The starting design was an 86-residue helical minibinder, modelled with its third and fourth helices lying against a bacterial sulfurtransferase.

Target sequence: MDVIETDAEGYLRDLSQWSRDVAKRIARDAGVTLGPDHWRLIGVVRDFYGETGVSPAMRPLVKLARERLGDEFGSSIALMRLFPGNPAKLVAKVGGLPRPTNCL

Starting binder: SPTPLSKAQRLAIIYEIVRKIVEAGSEREIRGVMDEYEMSAQYFIEEDLILLEREVNRRAPGNDIALDEFQEFLMILYAISQAAAQ

The predicted pose of the binder on its target:
């Protein structure tokens, strides 16, 4: 795997270099092993970014996850189980997307 | 590590937090509840936090103003409860 350039917080510098293998590496550095539910949420966030040009902040992420994946994903605690700490930031980082903003 | 609380003791604290968050009229009041109760999370299990989030969401009809502060609170509580479980 080629050298992957990230900023000081671990976000990809060139988003076009993202792949599932890059995602696994970023997640492993954060102590997360990616399973099926992780990939479903990553997919939702990447689709949202493609539609809107932004990474969702925490409150929009919870709503989006509930709408796209069902009630079992529709809580902050459910998302923290998958992506500990700040799920909105970590899922964007793992998904090769820019850091979230407060506006969304 | 701290002495565990019974389920009844944890629920009493959870519902007190719910009441105070629901009654809060400002971001400042939410942060006051955060300051008062965040270390109680060392006694909580994940089910307690699921209940807390569910009950606040159900009871807080004017929730937009306080939602960002409450989300920060949940993240802190979860982190403390996970650290205490180790």
């Amino acid at each position: 795997m080629d050298v992957i350039e990230t900023d000081a917080e671990g976000y990809l510098r060139d988003l076009s270099q993202w792949s599932r293998d890059v995602a696994k590496r970023i997640a492993r550095d954060a102590g997360v092993t990616l399973g099926p539910d992780h990939w479903r949420l990553i997919g939702v966030v990447r689709d949202f970014y493609g539609e809107t040009g932004v990474s969702p902040a925490m409150r929009p992420l919870v709503k989006l996850a509930r709408e796209r994946l069902g009630d079992e994903f529709g809580s902050s605690i459910a998302l923290m189980r998958l992506f500990p700490g700040n799920p909105a930031k970590l899922v964007a980082k793992v998904g090769g997307l820019p850091r979230p903003t407060n506006c969304l | 590590s701290p002495t565990p609380l019974s389920k009844a003791q944890r629920l009493a604290i959870i519902y007190e937090i719910v009441r105070k968050i629901v009654e809060a009229g400002s971001e400042r009041e939410i942060r006051g509840v955060m300051d008062e109760y965040e270390m109680s999370a060392q006694y909580f299990i994940e089910e307690d936090l699921i209940l807390l989030e569910r009950e606040v969401n159900r009871r807080a009809p004017g929730n937009d103003i306080a939602l960002d502060e409450f989300q920060e609170f949940l993240m802190i509580l979860y982190a403390i409860s996970q650290a205490a479980a180790q």

On binder helix 3, Glu46, Leu49 and Ile50 gathered around the target's Ile77, while Glu46 also paired with target Arg81 and Glu53 hydrogen-bonded to target Ser76. On helix 4, Asp64, Leu67 and Asp68 met the target's Arg59, Gln71 reached its Met58 and Ser76, and Met75 and Tyr78 rested on its Met80. All structures and outcomes here were computed, by comparing predicted interfaces, and none was measured.

## E53L

The binder's Glu53 lay against target Ser75 and Ser76, hydrogen-bonding to the Ser76 side chain and the backbone of Ser76 and Ile77. In silico, the E53L mutant's affinity fell below that of the starting design. The binder could no longer be placed reliably, probably because a leucine side chain cannot accept those hydrogen bonds.

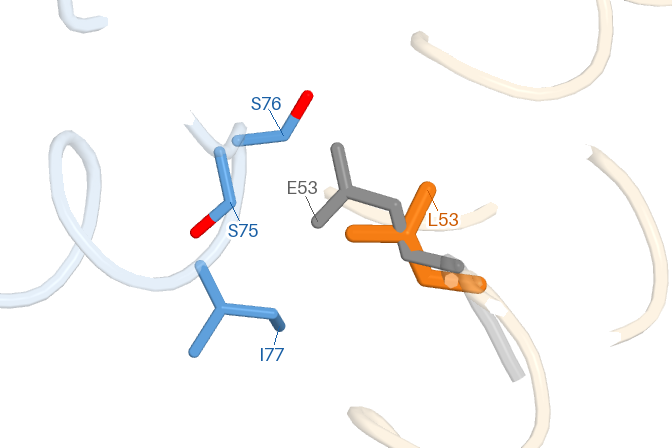
E53L beside target Ser75, Ser76 and Ile77, with the old side chain in gray, the new one in orange and target residues in blue. These views use one predicted model apiece and draw its polar contacts as dashes; the text goes by what most predictions agree on, which may be fewer bonds.

## Y78F

Tyr78, on binder helix 4, covered the target's Ile77 and Met80. Mutant Y78F showed essentially no change in predicted affinity and was not kept. Phenylalanine held both contacts, and binder Gln71 picked up one with target Arg59. The ring seemed to do the work, with little help from the hydroxyl.

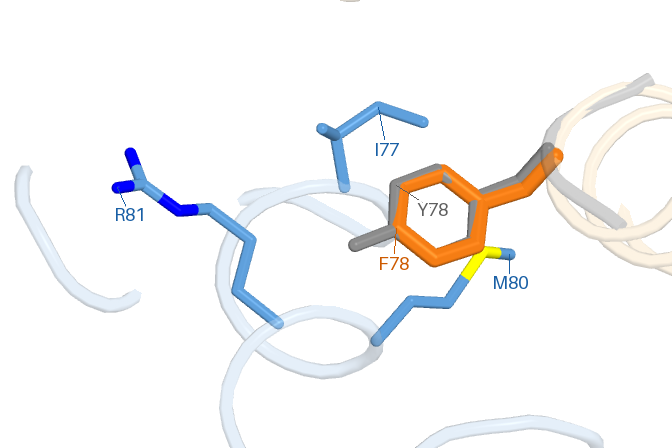
Y78F with target Ile77, Met80 and Arg81.

## V56L

Val56 sat on binder helix 3 without a lasting target contact. When V56L was made, predicted binding stayed put, and the starting design remained the current lead. Leucine did not engage the target either, which likely explains why the extra carbon mattered so little.

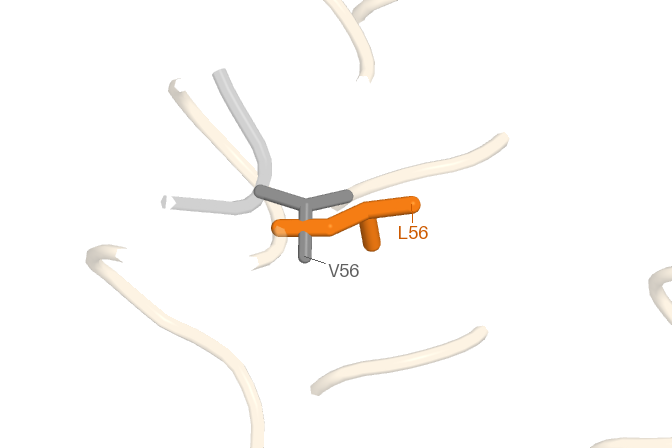
V56L, with no target residue near enough to draw.

## M75A

The binder's Met75 stretched from helix 4 to target Met80 and Asn86. With M75A, the binder was predicted to grip the target less well. No dependable binding arrangement emerged. Alanine's lone methyl group presumably left empty the space that methionine had filled.

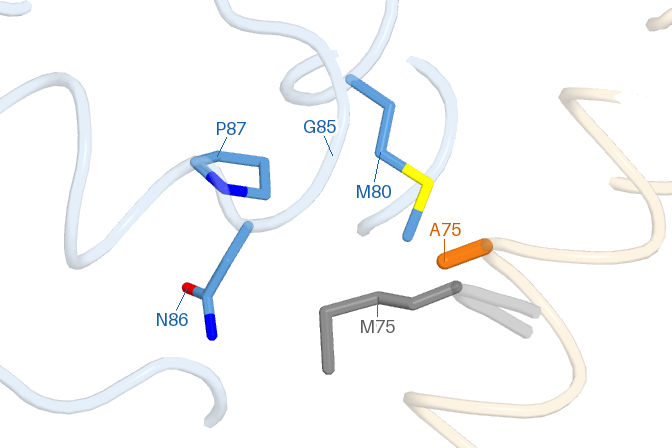
M75A near target Met80, Gly85, Asn86 and Pro87.

## E53K

This mutation reversed the charge of binder Glu53, the hydrogen-bond partner of target Ser76 and Ile77. Carrying E53K, the binder was impaired in modelled binding relative to the current lead. Its position on the target was uncertain. Lysine donates hydrogen bonds, so it would be a poor partner for backbone NH groups that need an acceptor.

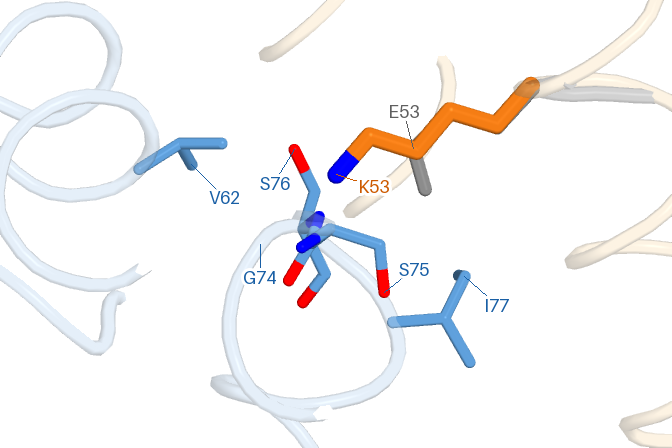
E53K laid onto the earlier design's pose, near target Val62, Ser75, Ser76 and Ile77.

## Y78K

Y78K exchanged the binder's aromatic ring over target Ile77 and Met80 for a flexible, positively charged chain. The mutant's computed affinity declined relative to the current lead, and no clear docking was found. Lysine probably covered this greasy patch poorly, and its charge may have been unwelcome near target Arg81.

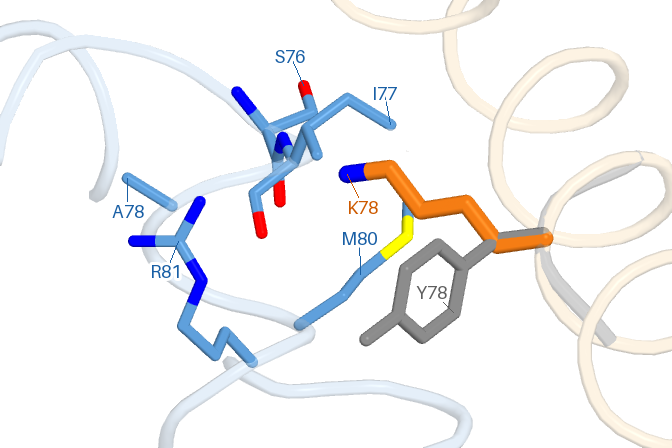
Y78K superimposed on the earlier design's pose, with target Ile77, Met80 and Arg81.

## L74Q

Leu74, on binder helix 4, only grazed target Ser76 and Met80. Mutant L74Q registered a loss in predicted affinity, with no trustworthy model of the complex. Such light contacts hardly explain the result, though leucine may have supported the helix or sheltered the hydrogen bonds nearby.

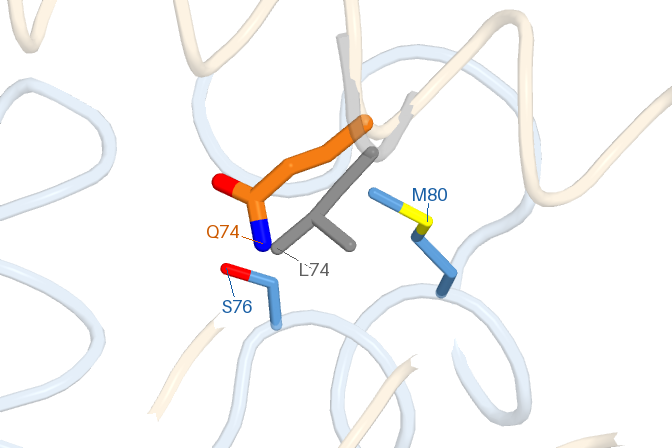
L74Q next to target Ser76 and Met80.

## E53N

E53N put a shorter, neutral amide where the binder's glutamate had reached target Ser75, Ser76 and Ile77. Once this change was made, predicted binding went down. The binder's placement was unresolved. Asparagine can form hydrogen bonds, so polarity alone was apparently insufficient without glutamate's reach or charge.

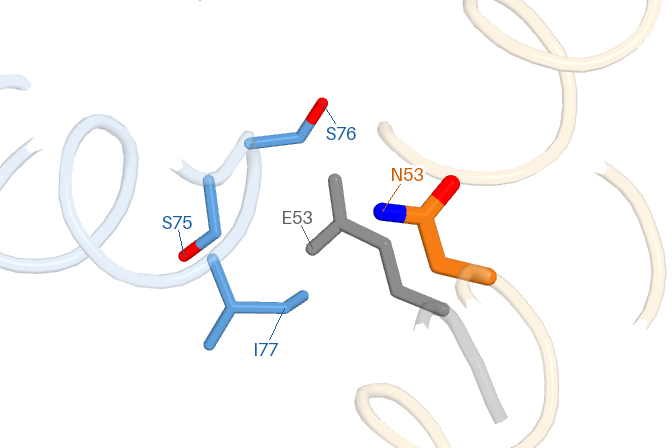
E53N facing target Ser75, Ser76 and Ile77.

## L49I

Leu49, on binder helix 3, leaned on the target's Ile77. With L49I, the binder's modelled grip weakened, and it found no convincing seat. Isoleucine is the same size as leucine but branches closer to the backbone, which may have spoiled the fit or suited the helix less well.

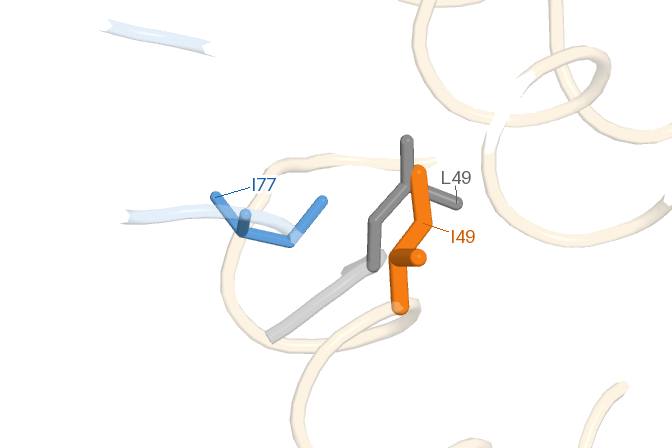
L49I beside target Ile77.

## E46D

Glu46, on binder helix 3, touched target Ile77 and formed a salt bridge with target Arg81. Carrying E46D, the binder was greatly improved in predicted binding and became the current lead.

Asp46 kept both interactions and also nestled against Arg81. Elsewhere, binder Gln71 gained contact with target Arg59, while binder Glu53 lost its hydrogen bond to the backbone of target Ile77. Aspartate carries the same charge on a shorter, less flexible chain, which plausibly allowed a snugger fit around the salt bridge.

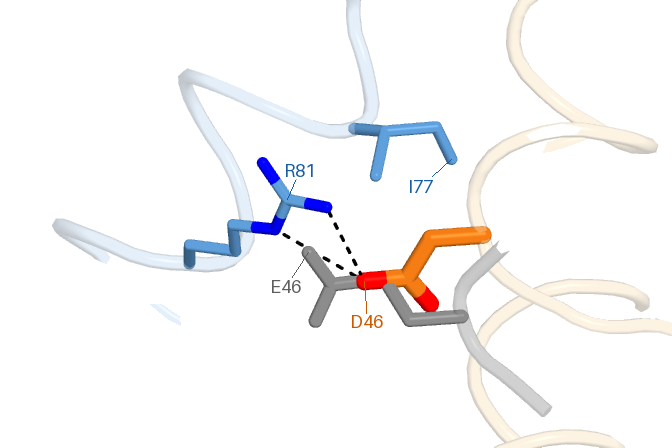
E46D with target Ile77 and Arg81.

## D64K

In the current lead, Asp64 on helix 4 held target Arg59 through a backbone hydrogen bond and a salt bridge. In silico, adding D64K lowered affinity. Lys64 made no lasting target contact, and binder Asp68 lost its own salt bridge to Arg59. A positive charge here likely repelled the arginine, disturbing both pairings.

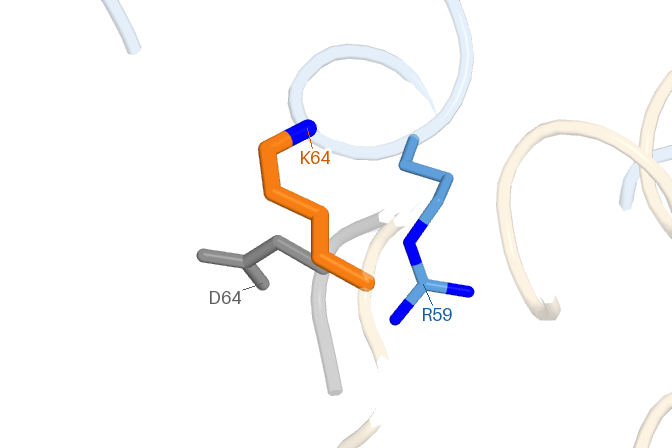
D64K near target Arg59.

## Y78E

Y78E placed an acid where the binder's tyrosine had covered target Ile77 and Met80. The mutant showed a large loss in predicted affinity and could not be docked with confidence. Since both charges fared poorly here while phenylalanine was tolerated, the missing hydrophobic ring was the likeliest cause.

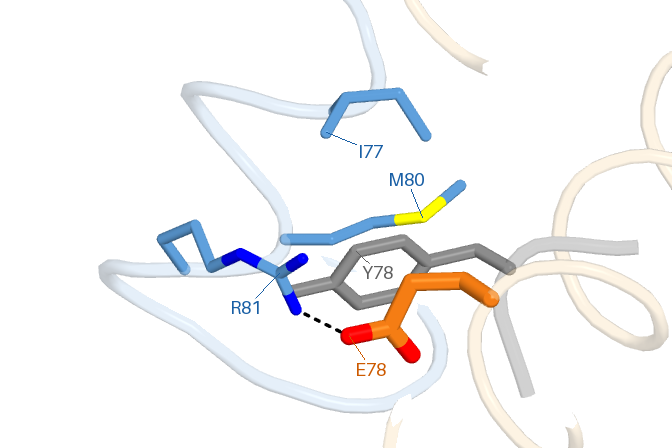
Y78E alongside target Ile77, Met80 and Arg81.

## E53Q

The current lead's Glu53 still hydrogen-bonded to the side chain and backbone of target Ser76. When E53Q was made, predicted binding dropped steeply, leaving no reliable picture of the contacts. Glutamine nearly matches glutamate in length and shape, which suggests that the charged carboxylate itself mattered, perhaps as a stronger acceptor with two oxygens to offer.

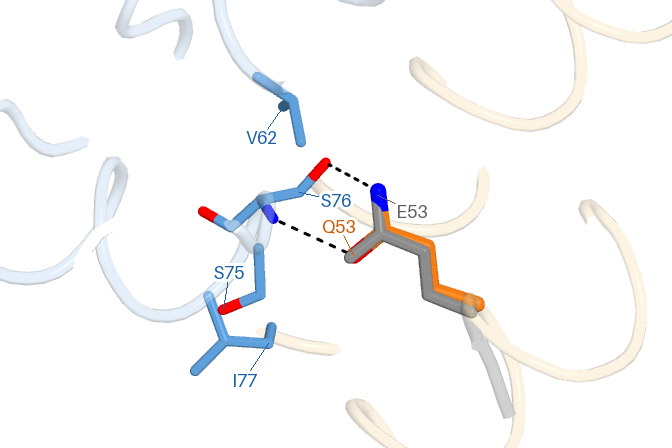
E53Q among target Val62, Ser75, Ser76 and Ile77.

## L49K/D68T

Binder Leu49 rested on target Ile77, and binder Asp68 formed a salt bridge with target Arg59. With L49K/D68T, the binder was expected to grip far worse, and its orientation was uncertain. One mutation put charge into a hydrophobic contact and the other removed an ion pair, so either or both could have been responsible.

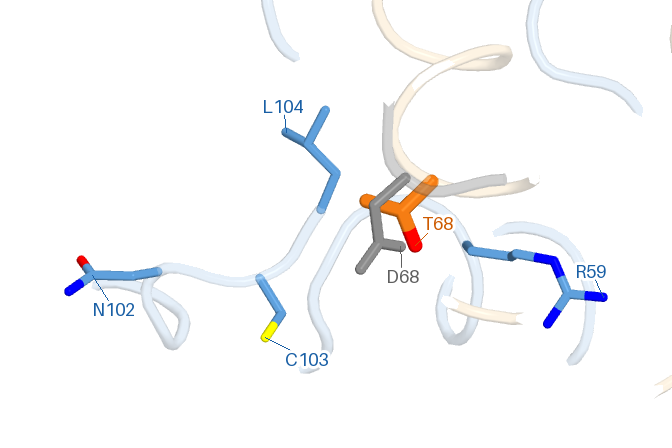
D68T with target Arg59, Asn102, Cys103 and Leu104.

## M75D

M75D replaced the binder's long, nonpolar contact to target Met80 and Asn86 with a short acid. Carrying it, the binder was severely impaired in computed binding, with no well-defined complex. Like alanine, aspartate probably failed to fill the space, and burying its charge would carry a further cost.

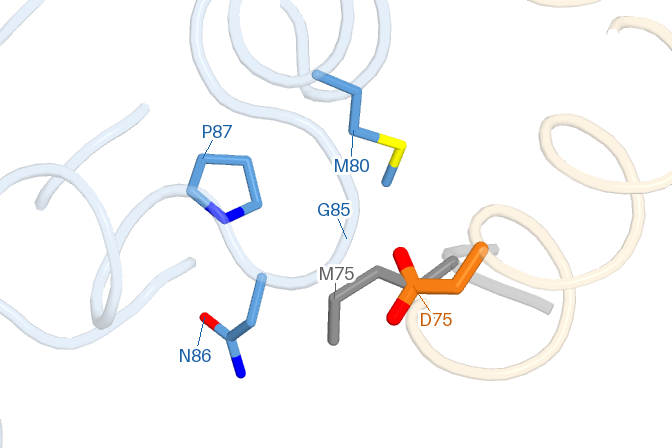
M75D beside target Met80, Gly85, Asn86 and Pro87.

## D64A/L67G

Binder Asp64 and Leu67 both engaged target Arg59, the first through polar bonds and the second through packing. The D64A/L67G mutant's computed affinity fell far below the current lead's, and its binding position was unclear. Lost charge, lost packing and glycine's tendency to loosen helices were all plausible causes that this pair could not separate.

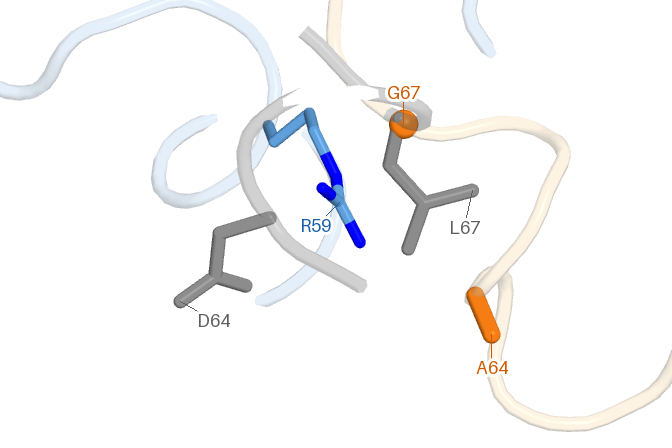
D64A/L67G around target Arg59.

## Q71E

Gln71, on binder helix 4, touched target Met58 and Arg59 and hydrogen-bonded to target Ser76. Mutant Q71E came out with a loss in predicted affinity.

Glu71 kept the Arg59 contact and the Ser76 bond but let go of Met58. Binder Asp46 also stopped packing against target Ile77 and Arg81, although binder Glu53 regained its bond to the Ile77 backbone and binder Tyr78 reached Arg81. The added charge may have shifted the interface into a less favorable fit.

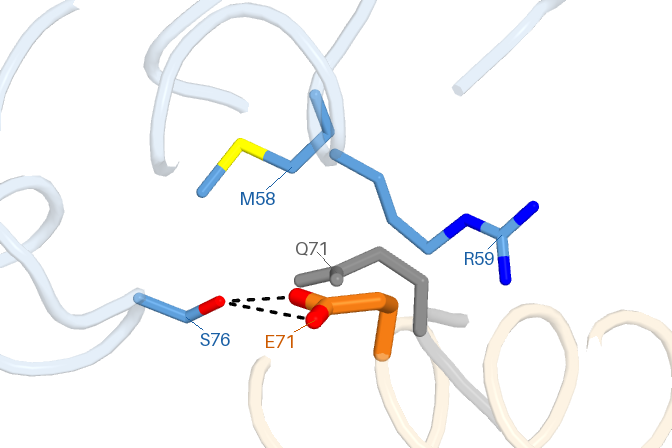
Q71E with target Met58, Arg59 and Ser76.

## V18T/E69L

Neither Val18 on binder helix 1 nor Glu69 on helix 4 touched the target consistently. With V18T/E69L, the binder was predicted to grip better, and both mutations joined E46D in the current lead. The new residues made no lasting target contacts either, so contacts do not explain the gain. An effect on the binder's own fold was possible, but neither mutation could be credited alone.

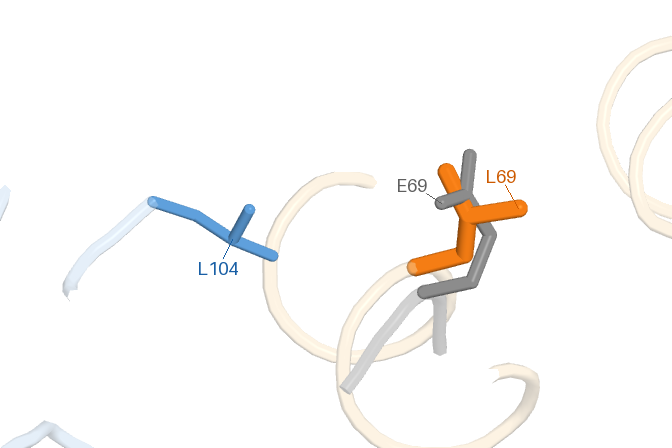
E69L near target Leu104.

## F70L

Phe70 sat on binder helix 4, next to Gln71, with no persistent target contact. Carrying F70L, the binder was improved in predicted binding over the current lead, and the mutation was kept. Leu70 also stayed off the target, but binder Met75 gained a contact with target Gly85. The smaller side chain may have let helix 4 settle differently.

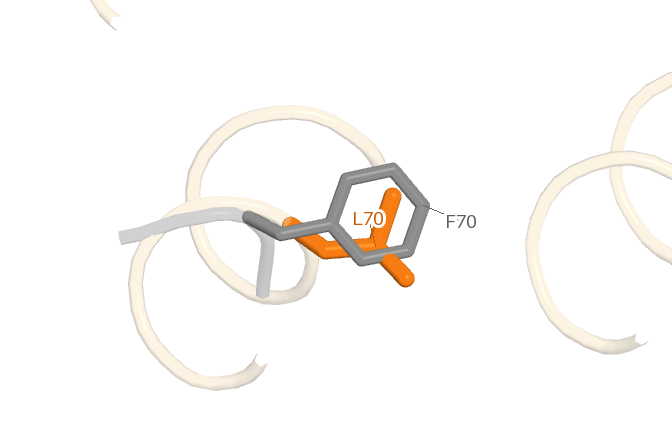
F70L, with no target residue close enough to show.

## What this target wants

The best design overall carried V18T/E46D/E69L/F70L. It had a confidently modelled interface and ranked far above the start in predicted binding.

Final binder: SPTPLSKAQRLAIIYEITRKIVEAGSEREIRGVMDEYEMSAQYFIDEDLILLEREVNRRAPGNDIALDLLQEFLMILYAISQAAAQ

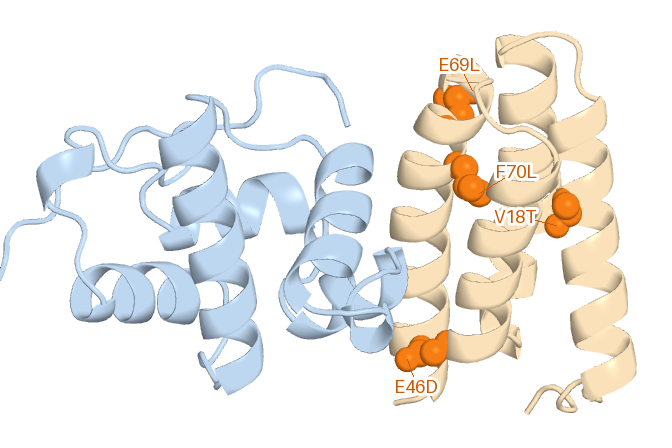
The whole final complex, with the target in pale blue, the binder in pale orange and side chains that differ from the start as orange spheres.

The predictions favored hydrophobic cover for the target's Ile77 and Met80. The binder supplied it with leucine at 49, a long nonpolar methionine at 75 and an aromatic ring at 78, either tyrosine or phenylalanine. Its Ile50 shared this patch but was never varied.

Around the patch, they favored precisely placed polar groups on the binder: aspartate over glutamate at 46 for target Arg81, glutamate at 53 and neutral glutamine at 71 for target Ser76, and acids at 64 and 68 flanking Leu67 for target Arg59, although 67 and 68 were only changed in double mutants. Away from the main contacts, they preferred leucine at binder positions 70 and 74, and Thr18 and Leu69 taken together.

The binder changes to avoid, by these predictions, were charge at 78, a short side chain at 75, loss of the carboxylate at 53 and a positive charge at 64. Even swaps as conservative as L49I, E53Q and Q71E cost modelled affinity, so this surface appeared to need a close match in both shape and charge.